# Mutating a nanobody against DndE

The patch of DNA sulfur modification protein DndE that this nanobody covers has two parts. Helices offer leucine, methionine and tyrosine among polar neighbors, while an adjoining loop region mixes glutamates with hydrophobic side chains. Every structure and binding outcome here is a computational prediction, with no assay behind it.

Target: MGFRLKTSIQTKEIFEELGSRMNLKPFALCKLAISISLSNSEPIENYESIDNNGLELNRQTITNQYDTLFKTLLEQHAGRHLSDDEYFPNQVKLHIDRGALMLKNRYNYSSNLEHFITQIVQENNNL

Starting nanobody: EVQLVESGGGVVQPGGSLRLSCVASRIDIRYFAMAWYRQTPGNQRDWLATIKPSGRTKYADSVKGRFTVSRDNAKNTVYLQMNSLRPEDTALYYCRDSVLGYWGQGTLVTVSS

Predicted structure:
Amino acid sequence: MGFRLKTSIQTKEIFEELGSRMNLKPFALCKLAISISLSNSEPIENYESIDNNGLELNRQTITNQYDTLFKTLLEQHAGRHLSDDEYFPNQVKLHIDRGALMLKNRYNYSSNLEHFITQIVQENNNL
Amino acid sequence: EVQLVESGGGVVQPGGSLRLSCVASRIDIRYFAMAWYRQTPGNQRDWLATIKPSGRTKYADSVKGRFTVSRDNAKNTVYLQMNSLRPEDTALYYCRDSVLGYWGQGTLVTVSS
Repeated sequence: MGFRLKTSIQTKEIFEELGSRMNLKPFALCKLAISISLSNSEPIENYESIDNNGLELNRQTITNQYDTLFKTLLEQHAGRHLSDDEYFPNQVKLHIDRGALMLKNRYNYSSNLEHFITQIVQENNNL
Repeated sequence: EVQLVESGGGVVQPGGSLRLSCVASRIDIRYFAMAWYRQTPGNQRDWLATIKPSGRTKYADSVKGRFTVSRDNAKNTVYLQMNSLRPEDTALYYCRDSVLGYWGQGTLVTVSS
């Protein structure tokens, strides 16, 4: 059973930038990243995270009271049961890293923070 | 905004070869799994090949051994080398980024006598 994960260095850099600009903690950004990644139907197993040199985060801090919900959502996205190790850290890390890239792209093309929030809500509504 | 632009399609005889290109803008393909799909009228887009950031590749059985996906990170470009083309390879070919979900416009490949 895994209780820690390490993000890519790219995710660390994205979260430092977005966290500063949006006044959000890394754990809030993790939840946003997982949520936006789940809106993308591409199998997460096709995403290859480049490294484990980023942020080290605890499972309890990322998922806490929502751990069962996150596992259910990741299983629904995968279309199959995930063992605990497959769920955390493996797939959660992939969704965080993929989601971080998705958040960065939306932020870069938004004219302001309100537009950025609206785009994220619209993508999640298409689940 | 991210753009993917395919090129290199055309008309070729059975047994011939074509090389498709996909130029990406406003993403760095070094960090993205990139894929090729194709579509015939009235059908879903069929996955053909994926190249991962590591350089590792995967292929659909229908094209394995005939098609090769590659990339040039300096040109931010993904390629699909298609050899031993058959009439059933006639389709609109799309490039896709697997992270952000963007599609190109497609490039038409016609294989006919």

Numbering runs sequentially along each chain, with no antibody scheme. Each mutant is built on the baseline, the best design so far, and compared with it.

## 1. R26→L

The binder's R26, in CDR1, rests against target Y109. By the model's reckoning, R26→L binds about as well as the baseline, which stays. Leucine only grazes target N105, and CDR2 loses its packing on target E48 and I50, so these contacts seem dispensable for now.

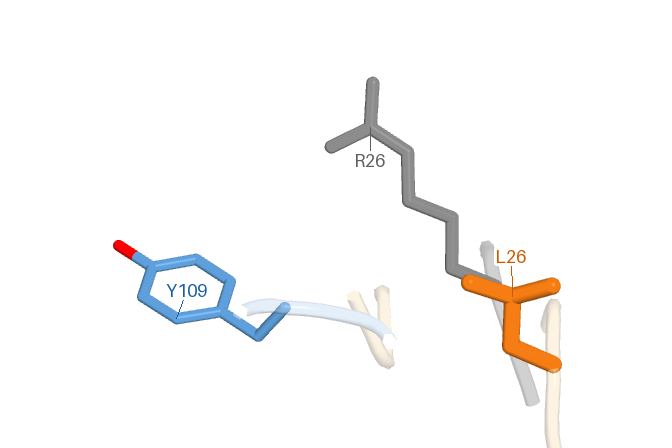
R26→L beside target Y109, with the old side chain gray, the new one orange and target residues blue. Dashes in these pictures mark polar contacts in a single prediction; the description keeps to bonds found in a majority of the models.

## 2. L100→S

In CDR3, L100 packs against target M102. With L100→S, the predicted interaction is undermined, and the model finds no reliable pose. Serine is probably too small and polar to cover the methionine.

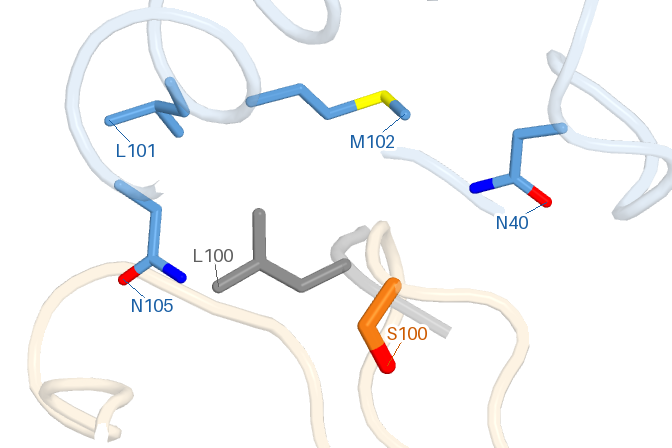
L100→S near target N40, L101, M102 and N105.

## 3. L100→D

Here aspartate replaces the same leucine against target M102. Predicted binding is diminished, and the pose is again uncertain. Both polar replacements suggest that this spot needs a hydrophobic side chain, so leucine stays.

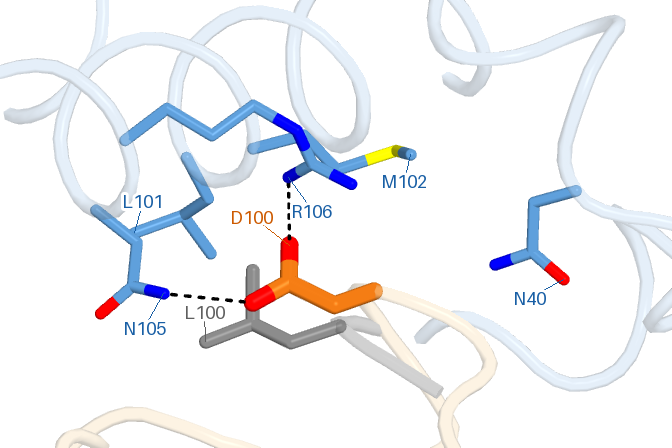
L100→D near target L101, M102, N105 and R106.

## 4. Y102→F

The binder's Y102, in CDR3, just brushes target R106. Per the model, Y102→F probably does not alter affinity, and the baseline stands. Phenylalanine makes no lasting contact, and binder P53 slips off target I50. The tyrosine hydroxyl appears to contribute little.

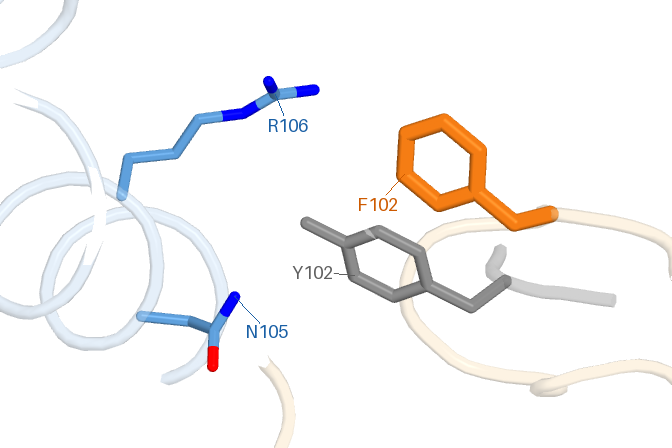
Y102→F beside target N105 and R106.

## 5. K52→L and S98→L

In CDR2, K52 packs on target E48, while in CDR3, S98 barely reaches target E42. Together, the mutations greatly strengthen predicted binding, and this mutant becomes the baseline.

Binder L52 still packs on E48, and L98 now packs on E42. CDR1 joins in, with R30 against target I50 and Y31 hydrogen bonding to target Q10 and, through its own backbone, to target Y47. The leucines may suit the nonpolar stems of the glutamates, though neither can take the credit alone.

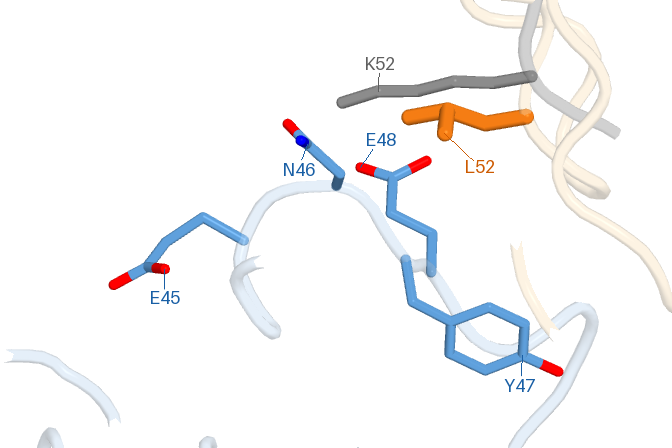
K52→L beside target E45, N46, Y47 and E48.

## 6. P53→K and V99→M

The binder's P53 now lies against target E48. Its V99 nestles among target Y47, R98 and L101, with its backbone hydrogen bonded to target N40. For this pair, predicted binding is far lower, and no dependable pose emerges. Losing proline may loosen CDR2, or methionine may crowd the valine's niche. The effects cannot be separated.

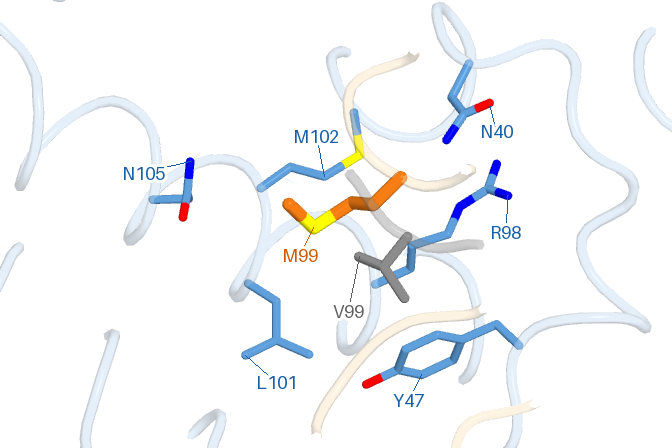
V99→M among target N40, Y47, R98 and L101.

## 7. A33→F and V99→E

A33, in CDR1, skims target N46, and binder V99 occupies the niche just described. The model rates this mutant a much weaker binder than the baseline and cannot place it with confidence. Partly burying a charge at 99 could be costly, but so could the bulky ring at 33.

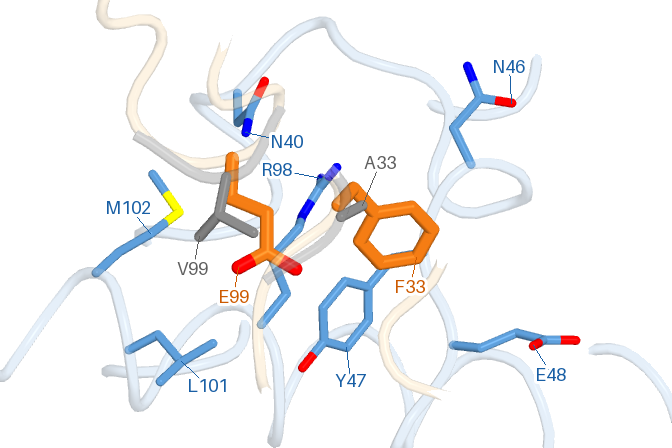
V99→E and A33→F, laid onto the earlier design's pose, near target N46, Y47, R98 and L101.

## 8. L98→K

The binder's L98 packs on target E42. With L98→K, the modelled interaction is weakened. Lysine keeps the packing and adds a salt bridge to E42, but binder Y31 loses its hydrogen bond to target Q10. An exposed salt bridge may not repay the cost of stripping water from its charges.

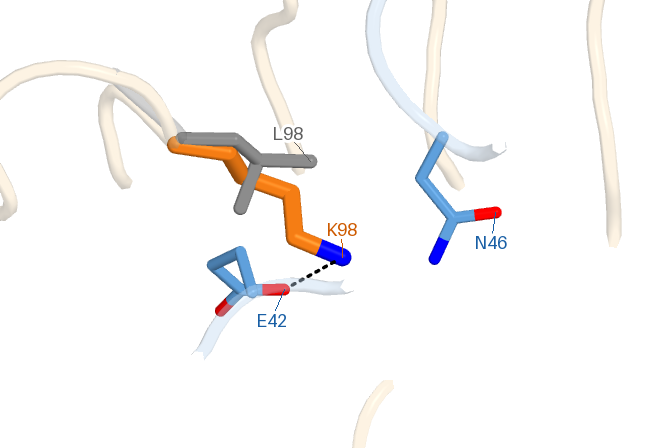
L98→K beside target E42 and N46.

## 9. L52→F

Next, phenylalanine replaces the binder leucine lying on target E48. Predicted binding suffers. The ring packs on target N46 as well as E48, but CDR1 loses its contact with target I50 and its hydrogen bonds to Q10 and Y47. The extra bulk may keep that loop from settling.

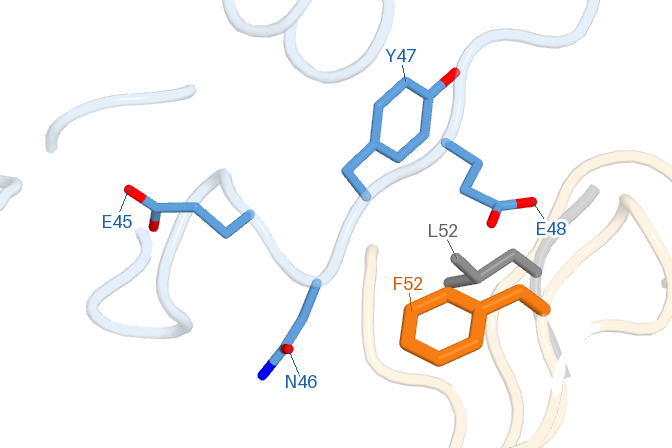
L52→F beside target N46, Y47 and E48.

## 10. R26→K and L52→N

In this baseline, binder R26 only grazes target Y109, while L52 packs on target E48. Per the model, the pair probably lowers affinity sharply.

The pose shifts: K26 packs on Y109, but N52 hardly reaches E48. Binder F32 meets target N105 and K58 forms a salt bridge with E48, yet the same CDR1 contacts disappear. Poorer packing at 52 is a plausible cause, though not an isolated one.

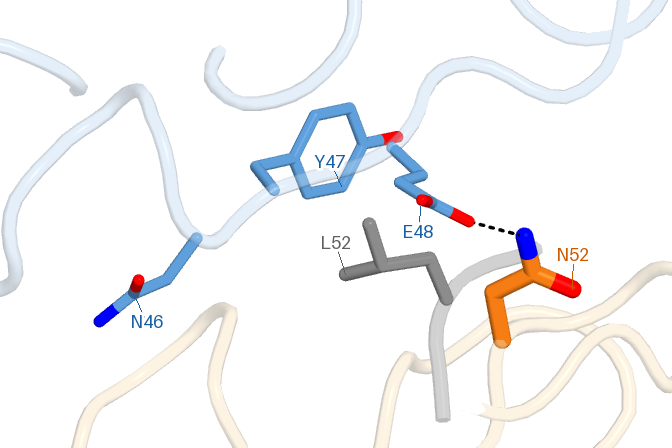
L52→N beside target N46, Y47 and E48.

## 11. L52→F and R56→Q

Both CDR2 residues meet target E48, L52 by packing and R56 through a salt bridge. These mutations weaken predicted binding, so the baseline holds. In a shifted pose, F52 stays on E48, Q56 finds no steady partner, and those CDR1 contacts go again. L52→F is unfavorable alone, so the lost salt bridge need not be to blame.

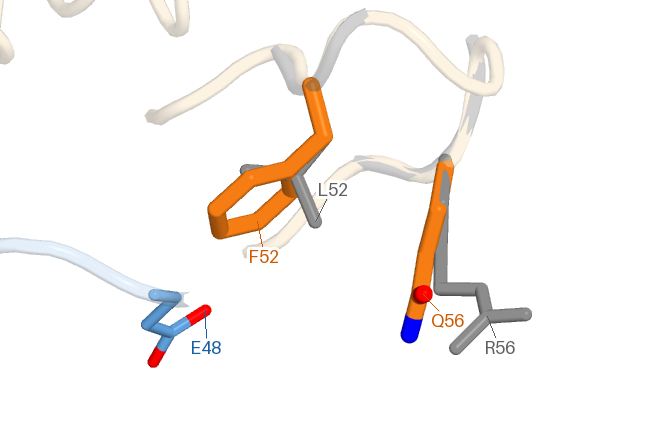
L52→F and R56→Q near target E48, with the old binder laid onto the new pose.

## 12. G101→Y

The binder's G101, in CDR3, has no consistent contact with DndE. For G101→Y, predicted binding is higher, and the mutation is carried forward.

Tyrosine packs on target N40, E42 and R98 and hydrogen bonds to that arginine, apparently filling space that glycine leaves empty. The pose shifts, bringing binder F32 onto target N105 and letting R26 hydrogen bond to the backbone of target Y109. Binder Y31 trades its earlier contacts with target Q10 for a hydrogen bond from its own backbone, and R30 leaves target I50.

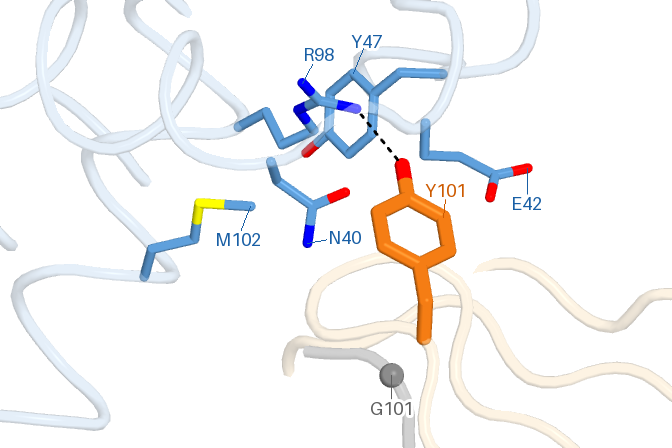
G101→Y among target N40, E42, Y47 and R98.

## 13. R26→Y

The binder's R26 now both packs on target Y109 and hydrogen bonds to its backbone. By the model's reckoning, R26→Y is about as good a binder as the baseline, so arginine stays. Tyrosine keeps the packing, and its backbone hydrogen bonds to target N105, seemingly an even trade.

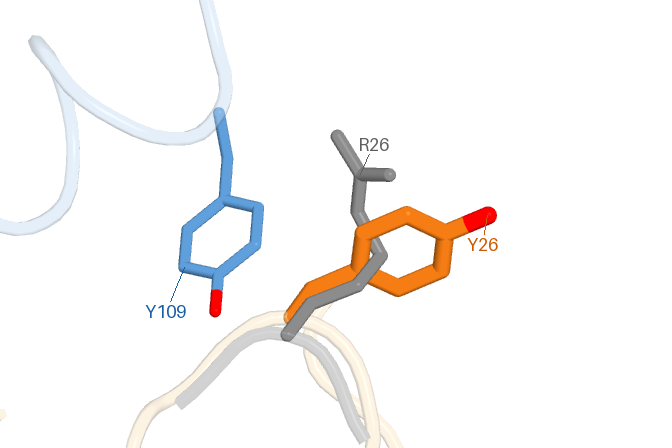
R26→Y beside target Y109.

## 14. S54→D

By now, S54 in CDR2 has no steady hold on the target. With S54→D, the predicted interaction is reinforced, giving a new baseline. Aspartate only brushes target I50, but binder R56 swaps its salt bridge with target E48 for a hydrogen bond to the backbone of I50. The benefit may be indirect, with aspartate helping to orient that arginine.

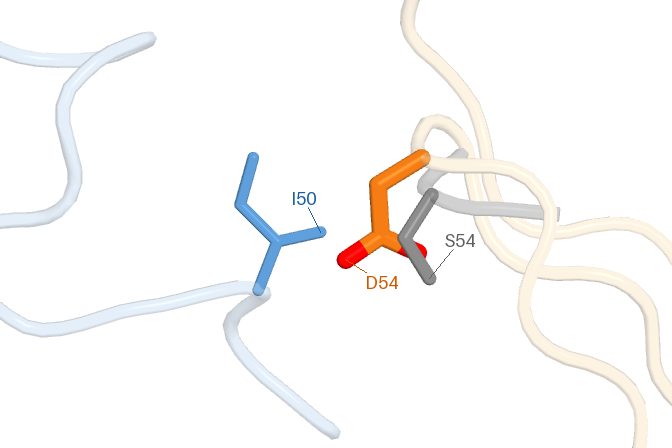
S54→D beside target I50.

## 15. Y31→P

Here proline replaces Y31 in CDR1, whose backbone hydrogen bonds to target Q10. Predicted binding is diminished. The nanobody adopts a different pose, with P31 packed on target Y47 and I50 and hydrogen bonded to target E48, backbone to backbone. Proline's rigidity or the loss of the aromatic ring may disfavor the earlier arrangement.

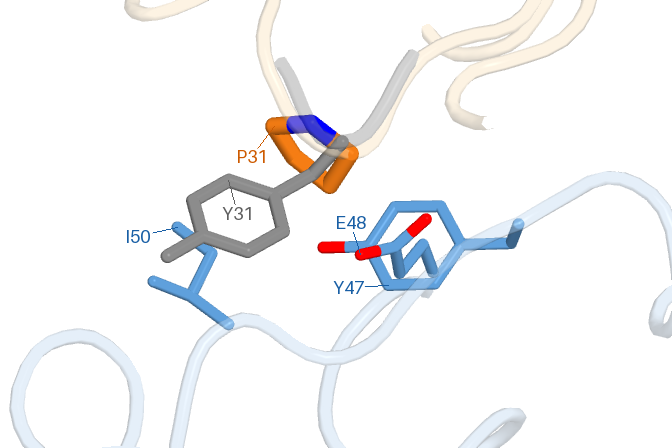
Y31→P near target Y47, E48 and I50, with the old binder laid onto the new pose.

## 16. I27→S and F32→L

In CDR1, I27 lightly touches target N105 and Y109, and F32 packs on N105. Per the model, the pair probably lowers affinity steeply.

The backbone of S27 hydrogen bonds to Y109, but L32 has no lasting contact. Binder Y31 loses its bond to target Q10 and packs on target L101 and K104. Smaller side chains may leave CDR1 poorly supported, though either mutation could be responsible.

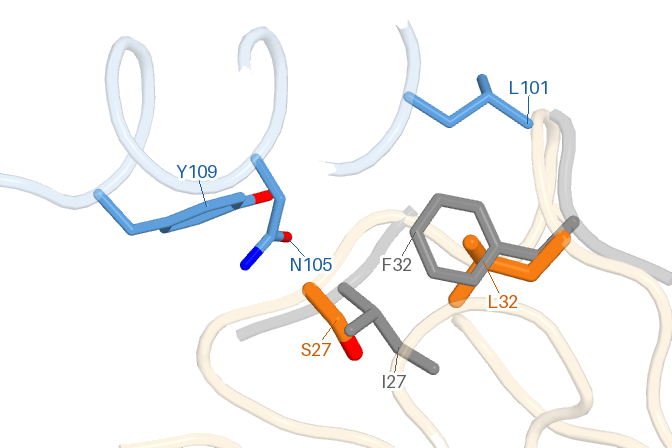
I27→S and F32→L near target L101, N105 and Y109.

## The resulting design

The best design overall is mutant 14, carrying K52→L, S54→D, S98→L and G101→Y. It is predicted to bind far better than the starting nanobody, with a confidently modelled interface.

Final nanobody: EVQLVESGGGVVQPGGSLRLSCVASRIDIRYFAMAWYRQTPGNQRDWLATILPDGRTKYADSVKGRFTVSRDNAKNTVYLQMNSLRPEDTALYYCRDLVLYYWGQGTLVTVSS

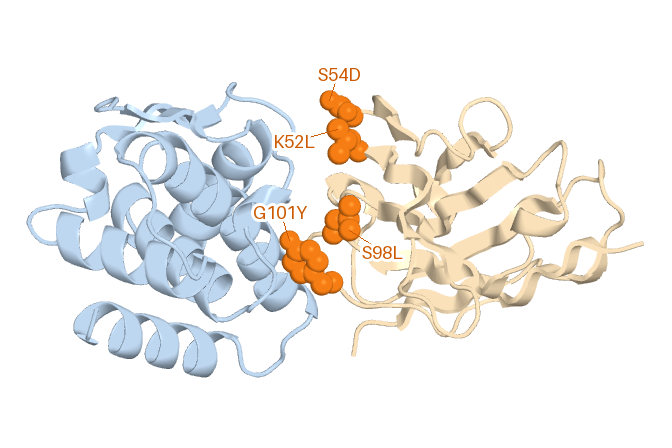
The final complex, with DndE pale blue, the nanobody pale orange and side chains that differ from the start as orange spheres.

## What DndE wants from a binder

In CDR3, the predictions favor hydrophobic packing on the helical face, with binder V99 on target L101 and binder L100 on target M102 and N105. They also favor tyrosine at binder position 101, where it can both pack and hydrogen bond against target R98. Binder R96 keeps a salt bridge to target E42.

On the acidic loop, they favor leucine at binder positions 52 and 98, and aspartate at 54. Binder P53 and R56 hold target I50, while K58 pairs with target E48. In CDR1, they favor keeping Y31 and F32 against target Q10 and N105, whereas position 26 tolerates leucine or tyrosine.

The predictions argue against small polar residues at binder position 100, phenylalanine at 52, proline at 31 and lysine at 98, even with a glutamate to pair with. Replacing binder V99 or F32 also looks risky, though that evidence comes only from double mutants.